How does a small protein grip a surface that is partly oily and partly charged? This site, on a TfoX N-terminal domain-containing protein from Alphaproteobacteria, mixes methionines and aromatic rings with an acidic loop. A binder has to cover the nonpolar groups while giving any buried polar group a partner in place of water.

The target sequence: MGHDPKELQTVMAAACPPDLELGFRPMFGGIMGYAAGQAFASLSNVGLALKMTGADHAAMRAVPDVRPLRYEPDDPPSKSYLLVPDAMLSDRDSLRSWIARSAAGLKPTTRTPRKKLSEGK

The starting binder, a nanobody (VHH): QVQLQESGGGLVQAGGSLRLSCAASGYTISTSAVGWYRQAPGKEREFVAAIRSRGSTYYADSVKGRFTISRDNAKNTVYLQMNSLKPEDTAVYYCAAARSREDMIAGYWGQGTQVTVSS

All structures and changes in binding here are predictions, not measurements. Each step is compared with the reference, the best design so far. Numbering runs sequentially along each chain, not by an antibody scheme, and residues belong to the binder unless assigned to the target. CDR1, CDR2 and CDR3 are the nanobody's variable loops.

## Step 1: G35W/S56Y/A98F

Problem: Does G35W/S56Y/A98F show enhanced predicted affinity over the starting design?

Solution: No, diminished. Each CDR trades a small residue for an aromatic one. Crowding is a possible cause, but neither design can be placed reliably on the target, so contacts cannot confirm it. The start remains the reference.

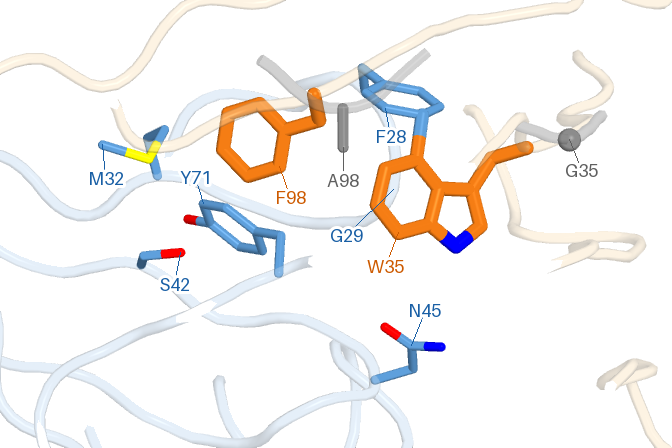
G35W and A98F near target F28, M32 and Y71, with old side chains gray, new ones orange and target residues blue. These views use one predicted model apiece and draw its polar contacts as dashes; the description keeps to bonds found in a majority of the models.

## Step 2: R54N

Problem: Where does R54N stand relative to the reference in predicted binding?

Solution: Level with it. The CDR2 arginine has no dependable placement, while the asparagine rests against target E72 and forms a backbone hydrogen bond to it. These contacts bring no clear advantage, and R54 stays.

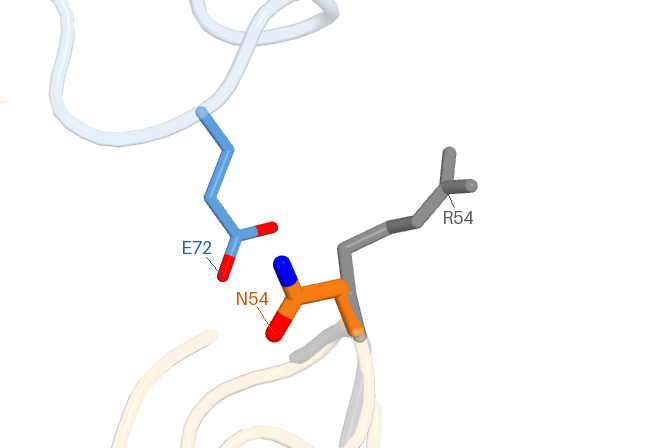
R54N beside target E72.

## Step 3: E102N

Problem: E102N would impair recognition of the target. True?

Solution: Not true; predicted recognition stays steady. The change removes a negative charge from CDR3. The glutamate's contacts are uncertain and the asparagine finds no lasting partner, so the position seems to matter little in this design. The change is not kept.

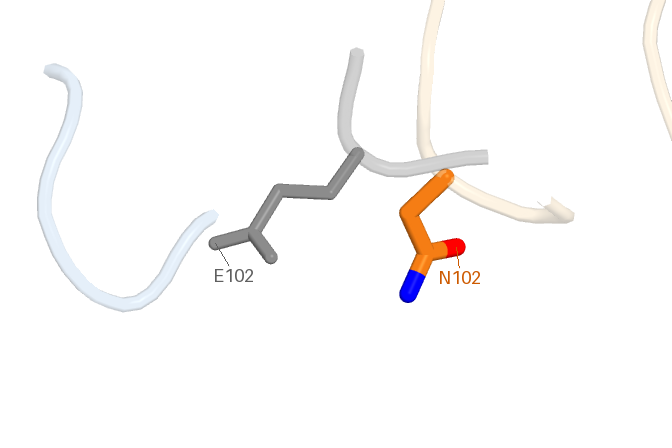
E102N, with no target residue near enough to draw.

## Step 4: A33P/A98G/E102N

Problem: Would ordering A33P/A98G/E102N give me a better binder than I have now?

Solution: No, an equivalent binder is expected. Proline restricts the CDR1 backbone, while glycine loosens CDR3 and asparagine removes a charge there. The binding geometry is unresolved before and after, and opposing effects could be cancelling. The start is still the reference.

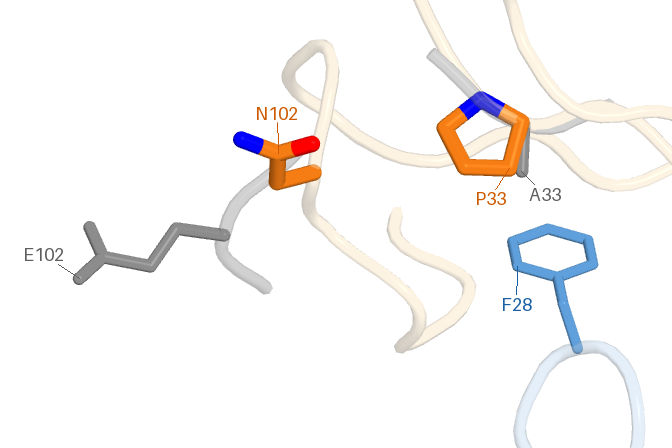
E102N and A33P, shown with target F28.

## Step 5: R52V/A96Y/A98I

Problem: Does R52V/A96Y/A98I show enhanced affinity over the reference?

Solution: No, computed affinity is diminished. CDR2 loses a long, positive side chain, and two CDR3 alanines become bulkier. Without a trustworthy arrangement for either complex, the loss cannot be traced to a contact. All three changes are dropped.

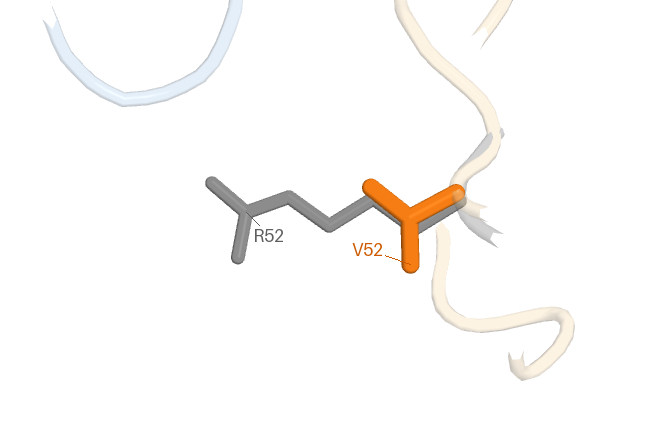
R52V, with no target residue within drawing range.

## Step 6: A98P/M104I

Problem: Where does A98P/M104I stand relative to the reference?

Solution: Ahead in predicted binding, and it becomes the reference. The previously unsettled nanobody now has a defined place on the target. In CDR3, P98 lies against target F28, and I104 meets target M27, F28 and Y71. Proline and branched isoleucine are less flexible than the residues they replace, which may help shape the loop for this nonpolar patch. This step does not separate their contributions.

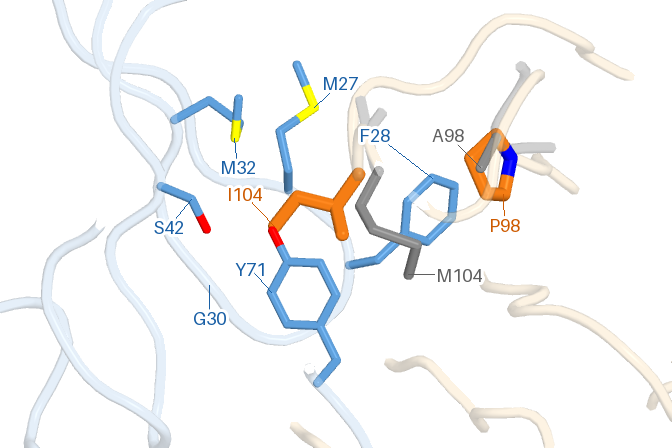
M104I and A98P with target M27, F28, M32 and Y71.

## Step 7: A50N/R52I/E102V

Problem: A50N/R52I/E102V would impair recognition of the target. True?

Solution: True, predicted recognition is severely impaired. In the reference, CDR2 residue A50 touches target F28, R52 forms a salt bridge with target E72, and E102 rests on target S78. The variant has no reliable placement and is discarded. A plausible reading is mismatched chemistry: an amide arrives beside an aromatic ring, and hydrocarbons arrive beside polar groups.

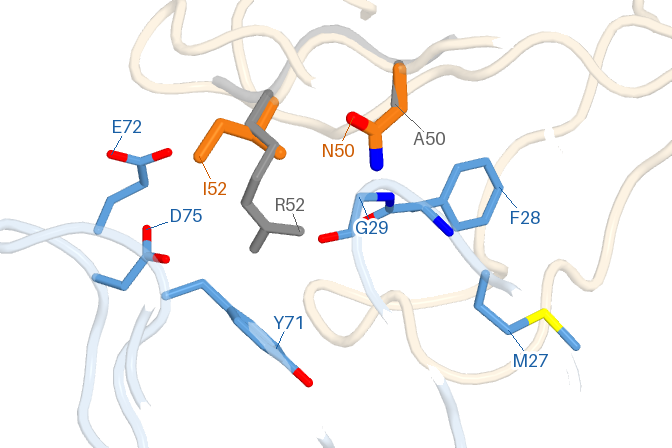
R52I and A50N with target F28, Y71 and E72.

## Step 8: A50L/R52K

Problem: Would ordering A50L/R52K give me a better binder?

Solution: No, a far worse one is predicted. Position 50 stays nonpolar and position 52 stays positive, yet their contacts with target F28 and E72 can no longer be established. Leucine may be too large for the alanine's space, or lysine may not reproduce the arginine's geometry. Neither change is kept.

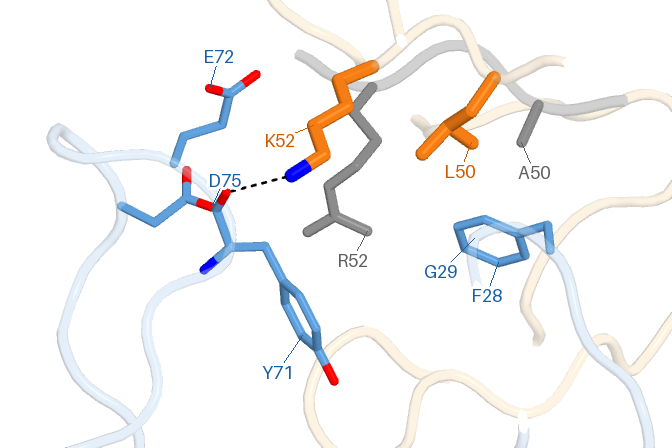
R52K and A50L with target F28, G29 and E72.

## Step 9: R54K/E102Q

Problem: Does R54K/E102Q show enhanced affinity over the reference?

Solution: No, modelled affinity is diminished. R54 lies along target E72 and pairs with target D74, while E102 contacts target S78. With lysine and glutamine, the fit becomes uncertain. The arginine's broad charged tip or the glutamate's charge may matter in this design, and both residues stay.

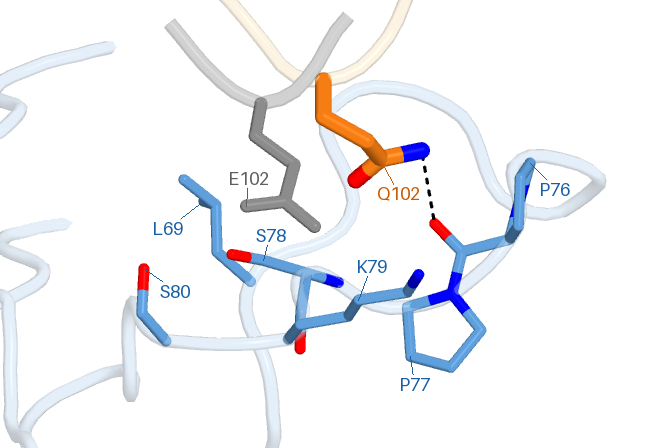
E102Q near target S78, K79 and S80.

## Step 10: G35A/R101K/I105N

Problem: Where does G35A/R101K/I105N stand in predicted binding?

Solution: Behind the reference, which is retained. There, G35 grazes target F28, R101 forms a salt bridge with target D75, and I105 covers target M32 and Y34. The variant's contacts are unresolved. Putting a polar amide at the nonpolar contact of position 105 is a likely cost, though the other changes may contribute.

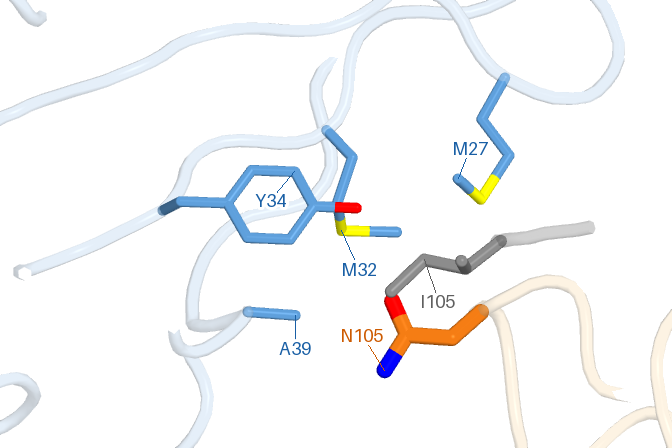
I105N with target M27, M32, Y34 and A39.

## Step 11: A97W/A106W

Problem: A97W/A106W would impair recognition of the target. True?

Solution: True, and the predicted loss is large. In CDR3, A97 just reaches target F28 and A106 sits against it. Tryptophans offer more nonpolar surface, but the variant has no convincing fit, perhaps because there is too little room for both rings. The alanines stay.

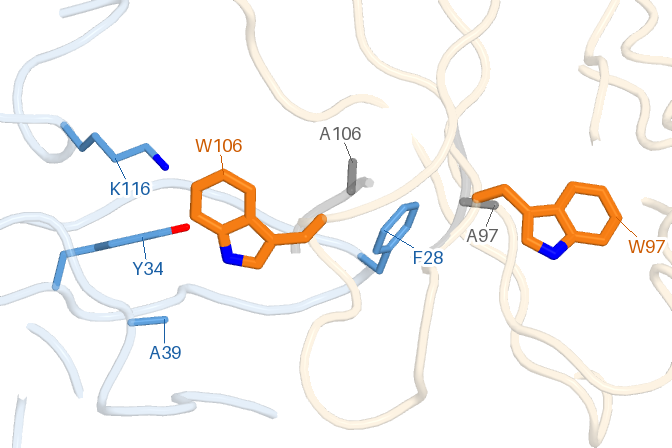
A106W and A97W with target F28, Y34 and A39.

## Step 12: P98I/E102D/I105L

Problem: Would ordering P98I/E102D/I105L give me a better binder?

Solution: No, a much worse one is expected. The changes alter CDR3 where P98 meets target F28, E102 meets target S78, and I105 meets target M32 and Y34. Charge is preserved, yet the complex becomes poorly defined, which suggests that side-chain shape and reach matter. The reference holds.

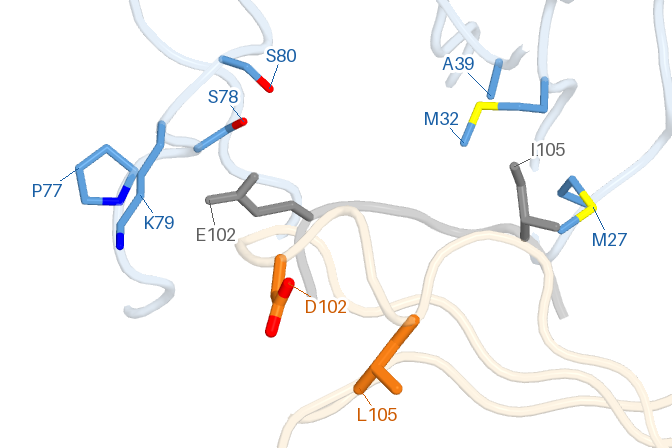
E102D and I105L with target M27, M32, S78 and S80.

## Step 13: G35L/R101Y/D103Y

Problem: Does G35L/R101Y/D103Y show enhanced affinity over the reference?

Solution: No, predicted affinity is greatly diminished. G35 and D103 only brush target F28 and M32, respectively, but light contact need not mean spare room. R101Y also removes the charge that pairs with target D75. The variant cannot be positioned with confidence, so crowding is only an inference. Nothing is carried forward.

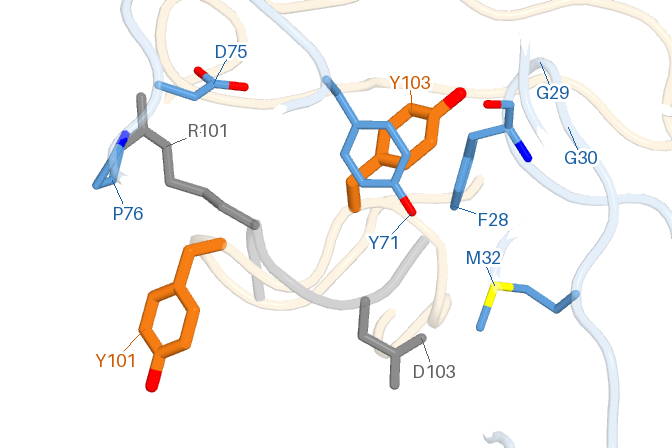
R101Y and D103Y with target F28, M32, Y71 and D75.

## Step 14: I105L

Problem: Where does I105L alone stand relative to the reference?

Solution: Behind it in computed binding. Isoleucine nestles against target M32 and Y34, whereas leucine leaves the binding geometry in doubt. The two have the same size and differ in branching, so this spot appears to select for shape. The larger loss in step 12 suggests that P98I, E102D or both add a cost. I105 stays.

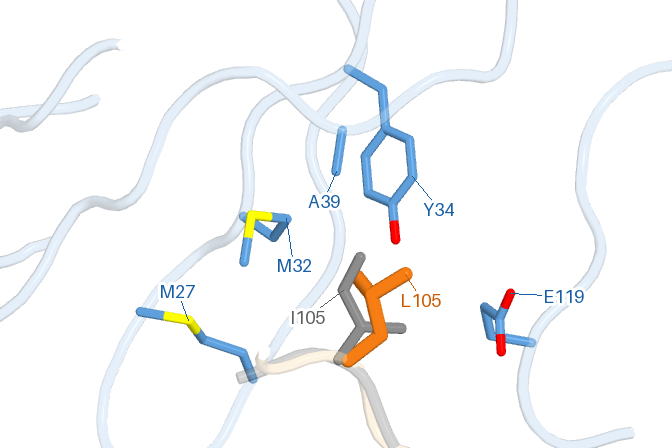
I105L with target M27, M32, Y34 and A39.

## Step 15: R54H/S56Y

Problem: R54H/S56Y would impair recognition of the target. True?

Solution: True, recognition is predicted to suffer. R54 contacts target E72 and forms a salt bridge with target D74, while S56 has no regular partner. Histidine is shorter and mostly neutral, so it may suit this acidic loop less well, and tyrosine adds bulk nearby. The new contacts are too uncertain to tell which matters. Both changes are dropped.

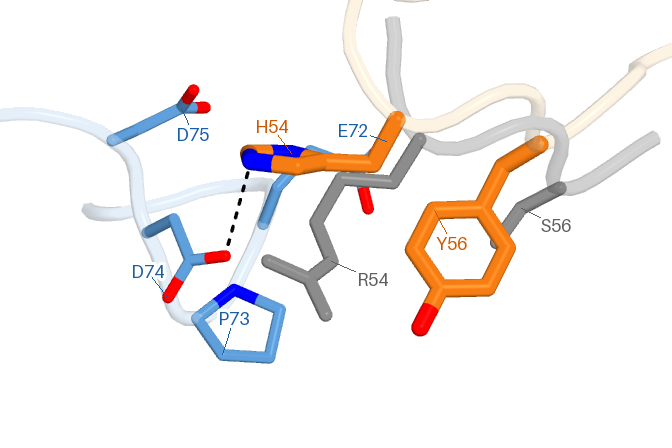
R54H and S56Y beside target E72, P73, D74 and D75.

## Step 16: P98A/R101V

Problem: Would ordering P98A/R101V give me a better binder?

Solution: Yes, a better binder is predicted, and it becomes the reference. A98 touches target F28 as the proline does. Position 101 exchanges its salt bridge with target D75 for packing against target M32, L69, Y71 and Y81. The nanobody shifts, bringing I105 onto target Y81 and taking A106 and framework residue Y37 off target F28.

Burying a compact hydrocarbon may be worth more than the lost charge pair, although R101V is not tested alone. Since position 98 is back to alanine, the result also hints that M104I matters in step 6.

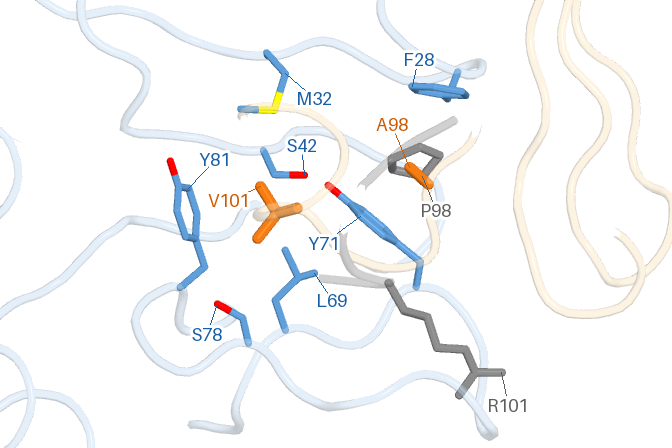
R101V and P98A with target F28, M32, L69, Y71 and Y81.

## Step 17: A98P/A106P

Problem: Does A98P/A106P show enhanced affinity over the reference?

Solution: No, predicted affinity is comparable. P98 keeps the contact with target F28, and P106 reaches target M27 and F28 where alanine has no steady partner. Y37 returns to target F28, E102 hydrogen-bonds to target S80, and D103 meets target M32. However, V101 leaves target M32, L69 and Y71. Gains and losses seem to balance, and the reference is unchanged.

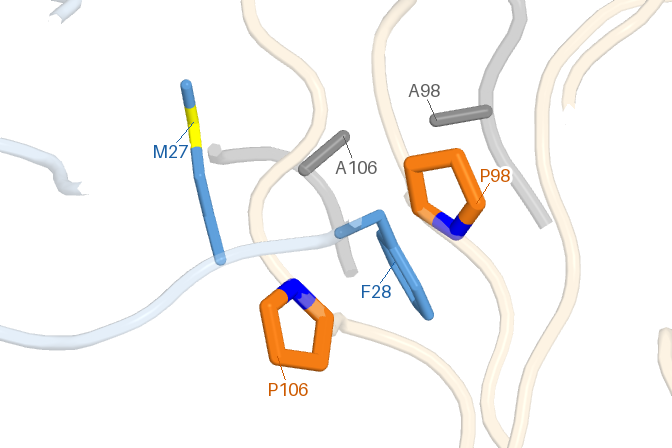
A98P and A106P with target M27 and F28.

## Step 18: R52Y/A98P/A106P

Problem: Where does R52Y/A98P/A106P stand relative to the reference?

Solution: Ahead in modelled binding, and all three changes are kept. R52 forms a salt bridge with target E72 and hydrogen bonds to target N45 and the backbone of target Y71. Y52 instead lies against target F28, Y71 and E72 and hydrogen-bonds to the backbone of target F28. Both prolines touch target F28.

As the nanobody shifts, Y37 gains packing against target P26 and F28 and a hydrogen bond to the backbone of target M27. R54 loses its packing on target P73 and its salt bridge with target D74, and V101 leaves target M32. Because the prolines alone are neutral in step 17, the gain points to R52Y in their company. Tyrosine probably suits the spot by offering both a ring for packing and a hydroxyl for bonding.

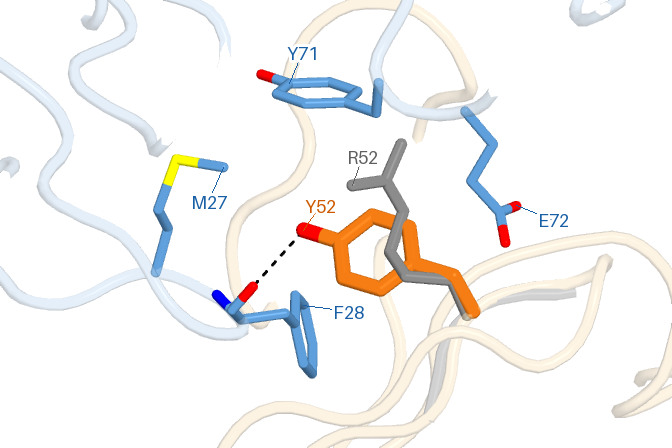
R52Y with target M27, F28, Y71 and E72.

## Step 19: A33P

Problem: A33P would impair recognition of the target. True?

Solution: Not true; predicted recognition improves, and the change is kept. Alanine and proline both contact target F28, and Y37 loses its contact with target P26, so the contacts do not explain the gain. Proline may hold CDR1 in a useful shape. The same change is part of the neutral step 4, so its value may depend on the surrounding sequence.

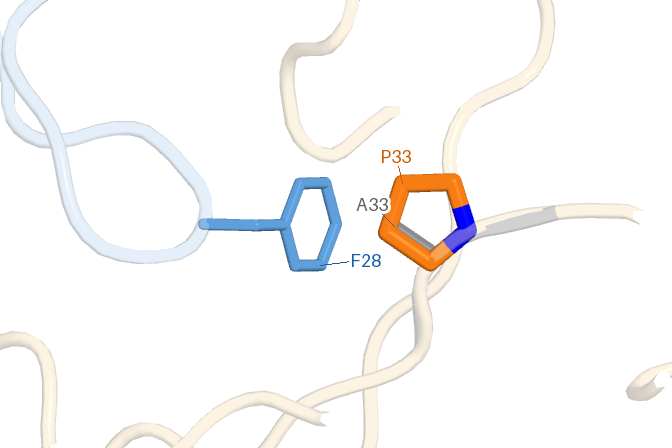
A33P beside target F28.

## The resulting design

The best design overall comes from step 19, and its predicted binding is far better than that of the start. It carries A33P/R52Y/A98P/R101V/M104I/A106P, and its interface is modelled with confidence.

Its sequence: QVQLQESGGGLVQAGGSLRLSCAASGYTISTSPVGWYRQAPGKEREFVAAIYSRGSTYYADSVKGRFTISRDNAKNTVYLQMNSLKPEDTAVYYCAAPRSVEDIIPGYWGQGTQVTVSS

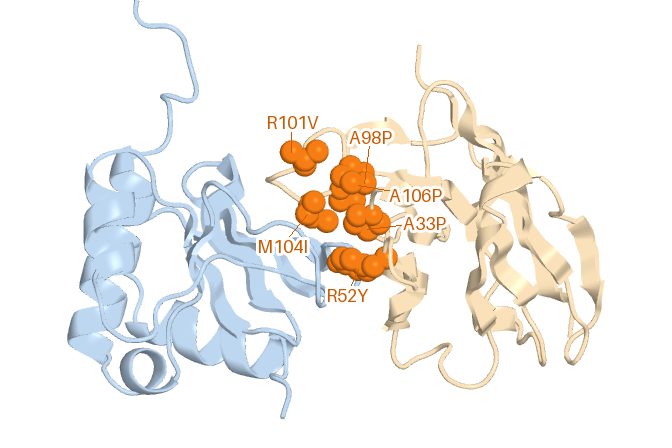
The whole final complex, with the target pale blue, the binder pale orange and side chains that differ from the start as orange spheres.

## What does this target want from a binder?

The predictions favor a close nonpolar enclosure around target F28. Compact P33, A50, A96, P98 and P106 surround it, together with aromatic Y37 and F47 from the framework. Tyrosine is favored at 52, where it adds a hydrogen bond to the target backbone. I104 extends the packing to target M27 and Y71, and position 105 prefers isoleucine to leucine against target M32 and Y34. Valine at 101 comes with a gain, but it is not among the final contacts.

Around this core, the predictions favor polar partners. Residues S53 to S56 hydrogen-bond to target E72, R54 pairs with target D75, and Y58 bonds to target N45. In CDR3, E102 bonds to target S78 and S80, while D103 pairs with target K51 and bonds to target Y81.

The predictions disfavor variants with added bulk at 35, 50 or 96 to 98, tryptophan at 106, or asparagine at 50 or 105, though these warnings come from combined changes. Swaps that look conservative also deserve caution, because matching charge or oiliness does not ensure the shape this site appears to need.